Student: The target is a bacterial YCII-related domain-containing protein, with this sequence: MYILNISYSQAPAAVQPYIPSHGAWVKQHIDDGSFLFAGPKKSGLGGMILASAMPKPALLALLAGDSYVQADVADYQIAEFDCKIAARTLESLLSAA

The starting binder is an antibody Fv: VH: QVQLQESGPGLVKPSETLSLTCTVSGFSDSLNRLHWVRQAPGKGLEWLGVIHLGVYTKYNTPFTSRLTISVDTSKNQFSLKLSSVTAADTAVYYCARPSPGGRVHWGQGTLVTVSS VL: EIVLTQSPDFQSVTPKEKVTITCRASQSVGSSLHWYQQKPDQSPKLLIKHASESMSGIPSRFSGSGSGTDFTLTINSLEAEDAATYYCQQTTSFPWTFGQGTKLEIK

The two are predicted to dock like this:
Amino acid sequence: MYILNISYSQAPAAVQPYIPSHGAWVKQHIDDGSFLFAGPKKSGLGGMILASAMPKPALLALLAGDSYVQADVADYQIAEFDCKIAARTLESLLSAA
Amino acid sequence: QVQLQESGPGLVKPSETLSLTCTVSGFSDSLNRLHWVRQAPGKGLEWLGVIHLGVYTKYNTPFTSRLTISVDTSKNQFSLKLSSVTAADTAVYYCARPSPGGRVHWGQGTLVTVSS
Amino acid sequence: EIVLTQSPDFQSVTPKEKVTITCRASQSVGSSLHWYQQKPDQSPKLLIKHASESMSGIPSRFSGSGSGTDFTLTINSLEAEDAATYYCQQTTSFPWTFGQGTKLEIK
Repeated sequence: MYILNISYSQAPAAVQPYIPSHGAWVKQHIDDGSFLFAGPKKSGLGGMILASAMPKPALLALLAGDSYVQADVADYQIAEFDCKIAARTLESLLSAA
Repeated sequence: QVQLQESGPGLVKPSETLSLTCTVSGFSDSLNRLHWVRQAPGKGLEWLGVIHLGVYTKYNTPFTSRLTISVDTSKNQFSLKLSSVTAADTAVYYCARPSPGGRVHWGQGTLVTVSS
Repeated sequence: EIVLTQSPDFQSVTPKEKVTITCRASQSVGSSLHWYQQKPDQSPKLLIKHASESMSGIPSRFSGSGSGTDFTLTINSLEAEDAATYYCQQTTSFPWTFGQGTKLEIK
């Protein structure tokens, strides 16, 4: 699984034109199961996404479709991890490998 | 602190491929964007292109057929390859990396001369 | 492609004077215009981002203003160390472009 920490690399006004297409892209991948949840950072200068398990090359190809990446207005910090312990309601996220 | 260092041969023959490496130290996140910019002697700055996340590339229009930017994530090394070079490609080549604080880190630059 | 035109190309300036450098974009860049300083045999140094936001550690005599198509870099009370070439850059759209540069020399 992956934690995606998105940080704006330009002023918030420069990011504004891409917020609707970025949001639609996030929702698309929530709906197809690639993303599990997402939300804005409290700072107002980026967001967080939890991505499901997939090969890292597949994740990177998926992220290339983000308008924030294509317009160069944000950076991604990507942390890869295995879900080994989970609350009972989230046991479906446990790593099979 | 983030440090960038360009390296490669200082002399390239016409029609051959210019090949440069930019090594990034001080961060482990080699997937974030890196830009290449060049400056011909006595001239201004020219943006060449960007790589982001190792998968998204954008090149300046004159270079779309000749330029390749890539990354080796295991070495935090970015590469620039420019094919079919002429004397017009003689320049100082810079790598540059924007960071989240809005600061841009530049390498010191490397002169590449295209000559017989 | 967005063309950035700086004025003047060259200026010889007496210390303590005010210097104004302009940058005009061929189409609107909003506030995504940045100012760089480059001294001989050095890499460029970002002074002002997003038209008017001074970078940390930049002397207060440097300021930027403007939006859309017309931008200004101002150096209040020029110092000898400010002799350099100055570039504007836009990051609104690819390809990212630079102005042709303005060279400042000290009289």

Where does it sit?

Tutor: Against a hydrophobic patch formed by target Leu60, Leu63, Val69 and Tyr76, the acidic Asp72 and Asp75, and a loop from Ser9 to Ala11. Binder residues carry HC or LC, for heavy or light chain, and are numbered sequentially along each; unlabelled residues are the target's. All structures and binding effects here are computed, not measured.

Student: HC Val55 rests against Leu60 and Ala64. How would HC V55L change the interaction?

Tutor: It is predicted to weaken it, so the starting design remains the incumbent, our best so far. Leucine has no reliable placement; its extra length may fit poorly.

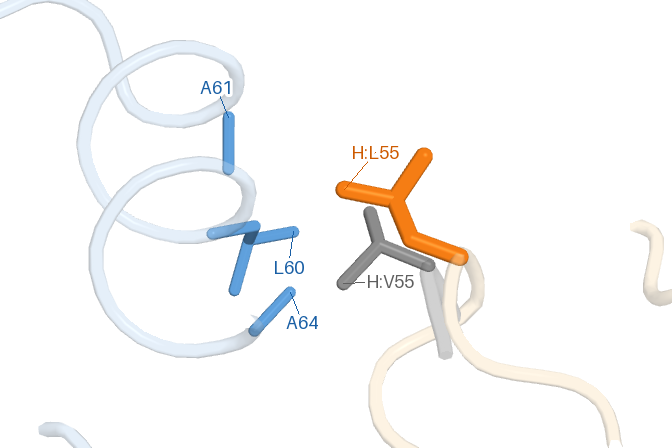
HC V55L near Leu60, Ala61 and Ala64, with the old side chain gray, the new orange and target residues blue. Only one of the repeated predictions is pictured each time, with dashes for its possible hydrogen bonds; the text goes by what most predictions agree on, which may be fewer bonds.

Student: HC Pro98 makes no consistent target contact. Is the binder worse after HC P98I?

Tutor: Yes, it is expected to bind worse. No dependable pose emerges, though proline's ring may help shape CDR-H3.

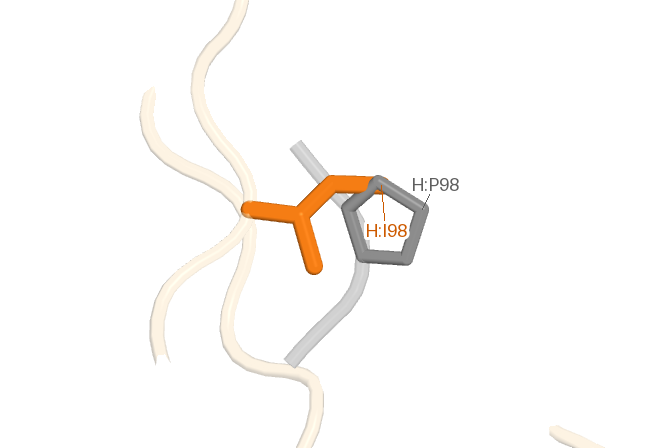
HC P98I, with no target residue close enough to draw.

Student: LC Ser32 grazes Gln10 and Ala14. Does LC S32N make the binder less effective?

Tutor: Yes, less effective in the prediction. The resulting pose is too uncertain for contacts to explain why.

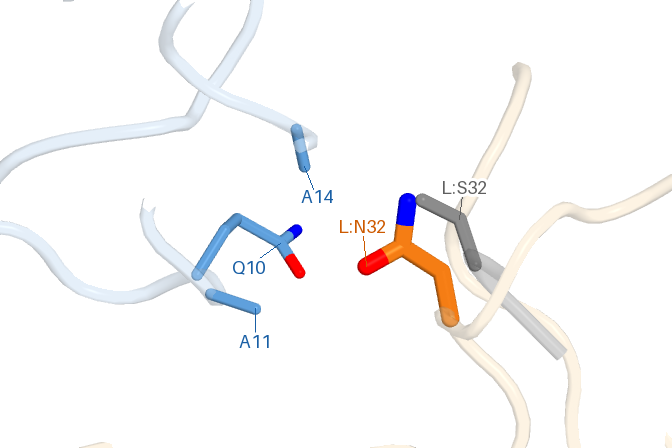
LC S32N near target Gln10, Ala11 and Ala14.

Student: This trial pairs HC L53F with LC T92K. HC Leu53 touches Leu63, Val69 and Tyr76, while LC Thr92 has no stable contact. Is binding predicted to drop?

Tutor: No, it's predicted to rise greatly, and both replacements enter the incumbent. HC Phe53 keeps those partners and adds Leu60; LC Lys92 only brushes Tyr18. HC His52 gains hydrogen bonds to Asp72 and the Val69 backbone, although HC Val55 and HC Tyr56 lose contacts. The aromatic ring plausibly fills the hydrophobic patch better, but neither replacement is tested alone.

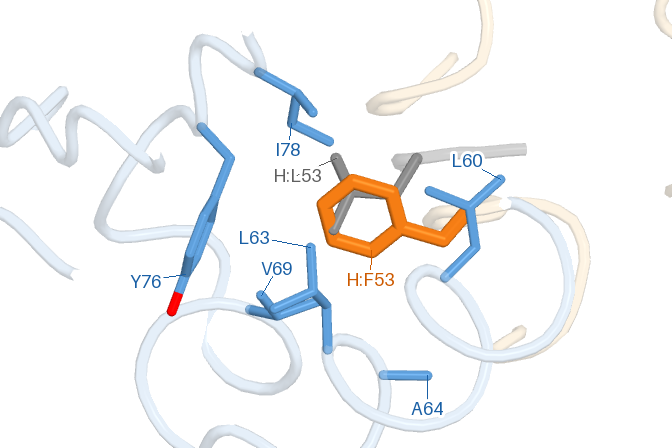
HC L53F among target Leu60, Leu63, Val69 and Tyr76.

Student: HC Phe53 now covers that patch, and HC Pro100 lies against Ser7 and Asp75. Does HC F53G with HC P100S strengthen the hold?

Tutor: No, modelled binding gets weaker. Both new residues merely skim the target, though HC Leu31 reaches Leu63 and Val69. Lost packing at either replaced position could be responsible.

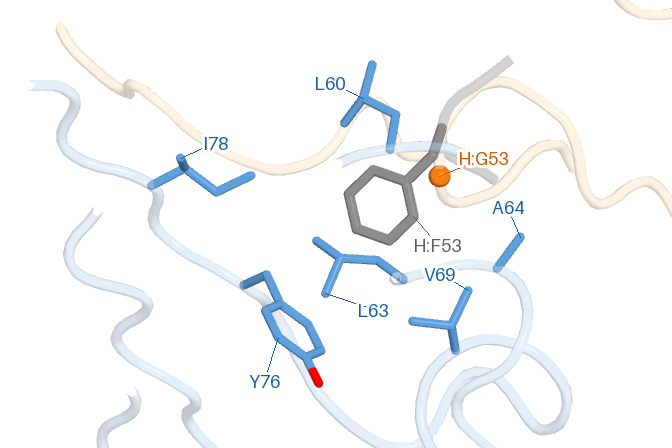
HC F53G near target Leu60, Leu63, Val69 and Tyr76.

Student: HC Asn32 hydrogen-bonds to Asp75 and the Tyr76 backbone. Does HC N32R disrupt association?

Tutor: Yes, predicted association is severely disrupted. Arginine hardly reaches Asp75 or Gln77, the salt bridge from HC Arg97 to Asp75 disappears, and HC Pro100 loses its packing. Despite its complementary charge, arginine is probably too long here.

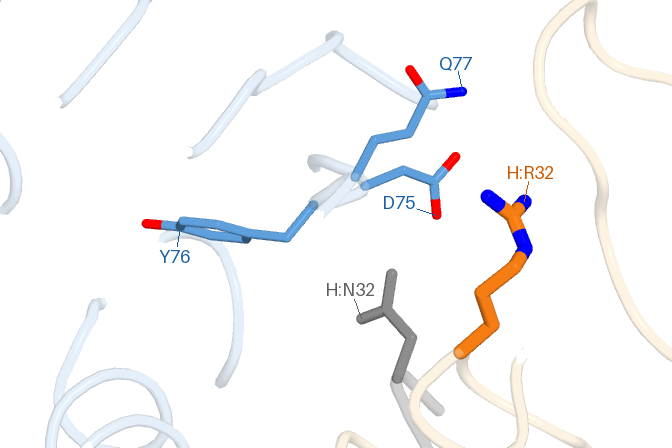
HC N32R near target Asp75, Tyr76 and Gln77.

Student: HC Ser99 lightly touches Ser9 and Asp75. How would HC S99R change the interaction?

Tutor: It is predicted to strengthen it, and it joins the incumbent. Arginine only grazes Ser9, and LC Ser32 loses a hydrogen bond to Gln10, so contacts don't explain the gain. Longer-range attraction to the acidic residues is one possibility.

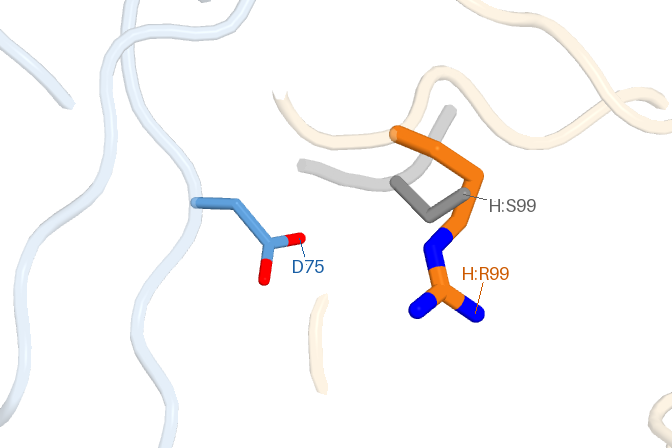
HC S99R near target Asp75.

Student: HC Arg33 forms a salt bridge with Asp72 and hydrogen bonds with Ser9 and the Ala74 backbone. Is the binder worse than the incumbent after HC R33K?

Tutor: Yes, its computed binding is far worse. Lysine pairs with both Asp72 and Asp75 but makes neither hydrogen bond. HC Asn32 loses its bond to Asp75, and HC Pro100 its packing. Keeping the charge apparently cannot make up for unsettling the neighbours.

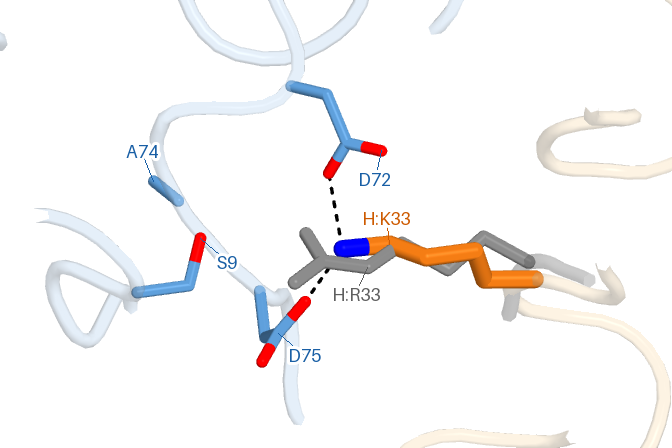
HC R33K near target Ser9, Asp72, Ala74 and Asp75.

Student: LC Phe94 sits against Ala71. Does LC F94Y render the binder less effective?

Tutor: Yes, it is predicted to be much less effective. Tyrosine just brushes Gln70, Ala71 and Asp72, and hydrogen bonds vanish between HC His52 and Asp72 and between the HC Gly101 and Tyr8 backbones. Accommodating the added hydroxyl may shift the wider interface.

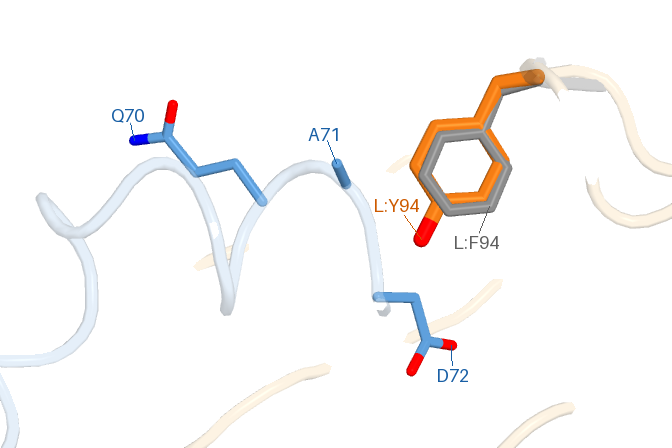
LC F94Y near target Gln70, Ala71 and Asp72.

Student: Assume HC R33G removes the side chain that meets Ser9, Asp72 and Ala74. Is binding predicted to drop?

Tutor: No, it's predicted to stay about level, and the incumbent keeps arginine. Glycine makes no lasting contact, but HC Asn32 now nestles against Asp75 and Tyr76, perhaps compensating. Comparing this with lysine suggests that preserving neighbouring contacts matters more than this position's charge.

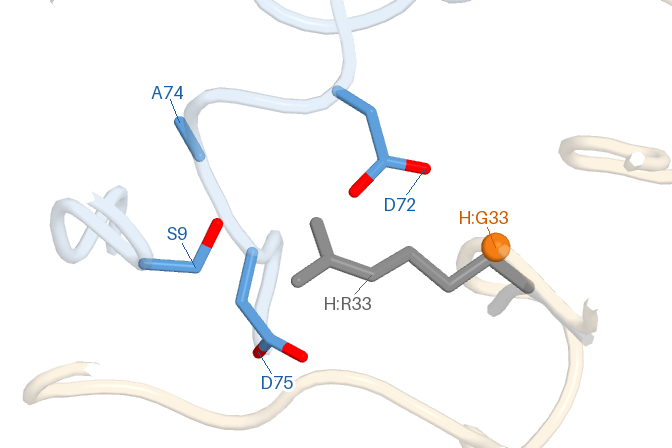
HC R33G near target Ser9, Asp72, Ala74 and Asp75.

Student: HC Pro100 still contacts Ser7 and Asp75. Does HC P100Y strengthen the hold?

Tutor: No, predicted binding gets weaker. Tyrosine keeps Ser7 but loses Asp75, although HC Arg33 gains a salt bridge there. Compact, rigid proline probably suits this loop better.

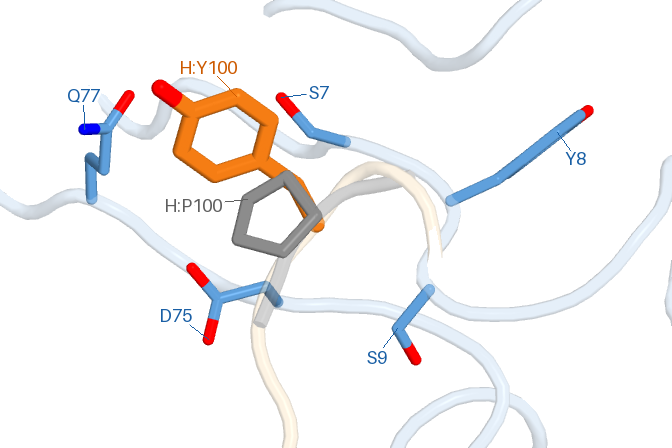
HC P100Y near target Ser7, Tyr8 and Asp75.

Student: HC His52 presses against Val69 and Asp72, hydrogen-bonding to both. Does HC H52Y disrupt association?

Tutor: Yes, modelled association suffers. Tyrosine still touches Val69 and bonds to the Ala74 backbone, but gives up both original hydrogen bonds. Histidine's smaller ring seems to position its nitrogens well for those partners.

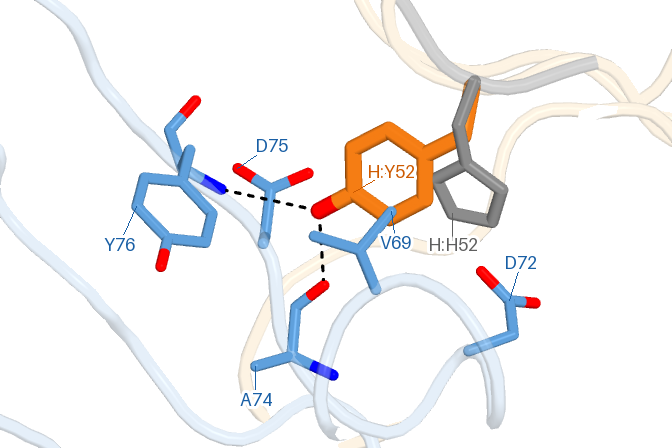
HC H52Y near target Val69, Asp72 and Ala74.

Student: HC Arg103 has no persistent target contact. How would HC R103S change the interaction?

Tutor: It is expected to strengthen it, giving a new incumbent. Serine has no steady contact either. HC Asp29 gains a hydrogen bond to the Ile78 backbone, and HC Arg33 switches its backbone bond from Ala74 to Asp72 and pairs with Asp75, which HC Asn32 releases. The benefit is probably indirect, perhaps through loop shape.

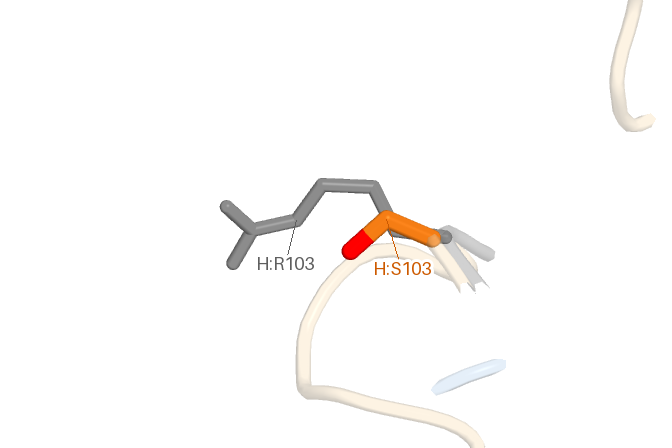
HC R103S, with no target residue near enough to show.

Student: HC Tyr56 leans on Gln70. Is the binder worse after HC Y56Q?

Tutor: Yes, it is predicted to bind worse. Glutamine still meets Gln70, but HC Asp29 loses its bond to Ile78. The broad aromatic ring may steady the binder better than a flexible amide.

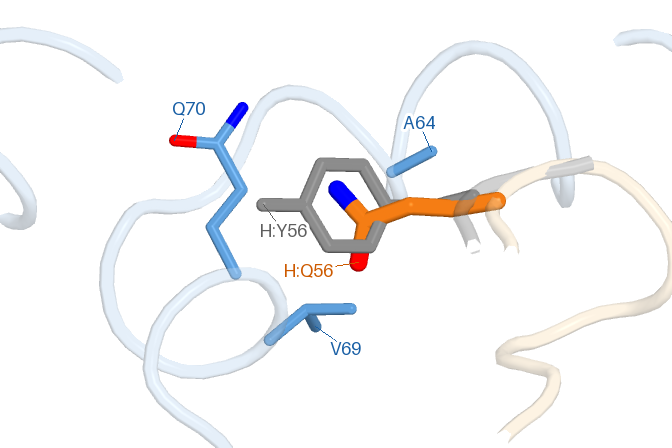
HC Y56Q near target Ala64, Val69 and Gln70.

Student: HC Ser28 lacks a stable contact, while LC Phe94 touches Ala71. Does a trial combining HC S28R and LC F94I make the binder less effective?

Tutor: Yes, far less effective by prediction. HC Arg28 finds no steady partner, and LC Ile94 meets Asp72 instead of Ala71, while LC Trp96 loses Asp72. The earlier tyrosine result makes losing phenylalanine a plausible cause, but these two replacements aren't separated.

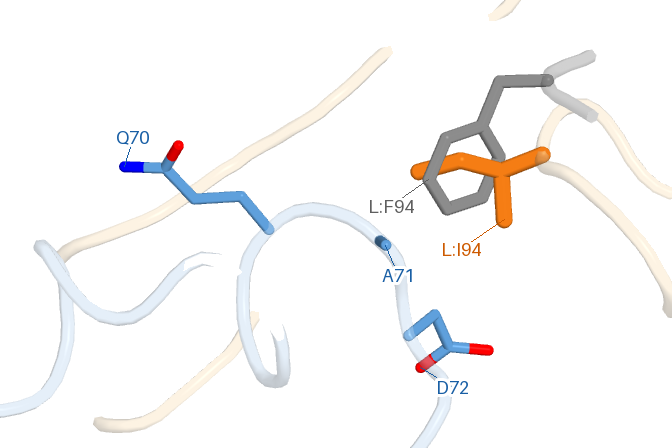
LC F94I near target Gln70, Ala71 and Asp72.

Student: Which design is best overall?

Tutor: The one carrying HC L53F, HC S99R, HC R103S and LC T92K. Its interface is confidently modelled, and its predicted binding is far better than at the start. Its sequence is: VH: QVQLQESGPGLVKPSETLSLTCTVSGFSDSLNRLHWVRQAPGKGLEWLGVIHFGVYTKYNTPFTSRLTISVDTSKNQFSLKLSSVTAADTAVYYCARPRPGGSVHWGQGTLVTVSS VL: EIVLTQSPDFQSVTPKEKVTITCRASQSVGSSLHWYQQKPDQSPKLLIKHASESMSGIPSRFSGSGSGTDFTLTINSLEAEDAATYYCQQTKSFPWTFGQGTKLEIK

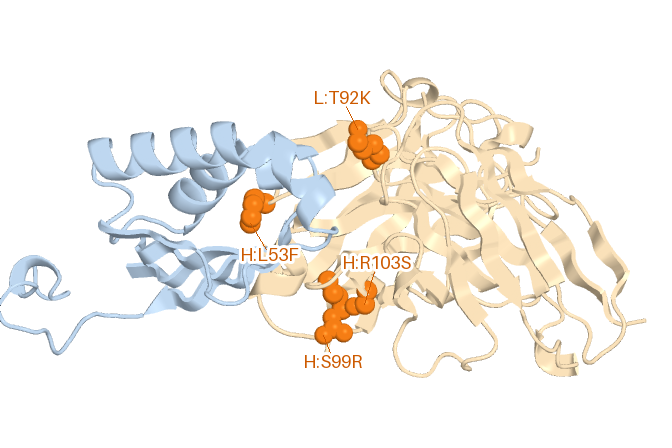
The final complex, with the target pale blue, the binder pale orange and side chains that differ from the start as orange spheres.

Student: What does this target want from a binder?

Tutor: The predictions favor a large hydrophobic side chain, such as HC Phe53, over Leu60, Leu63, Val69 and Tyr76, though that evidence comes from paired replacements. They also favor the aromatic HC Tyr56 against Gln70 and LC Phe94 against Ala71.

Around Asp72 and Asp75, fit appears to count for more than charge alone. The predictions prefer the modestly sized, polar HC Asn32 and HC His52, with compact HC Pro100. HC Arg33 and HC Arg97 supply salt bridges, although glycine does about as well at HC position 33. In CDR-H3, HC Pro98, HC Arg99 and HC Ser103 are favored despite little direct contact.

The predictions argue against arginine at HC position 32, lysine at HC 33 and tyrosine at LC 94 most strongly, and also against the larger side chains tried at HC 52, HC 55, HC 100 and LC 32.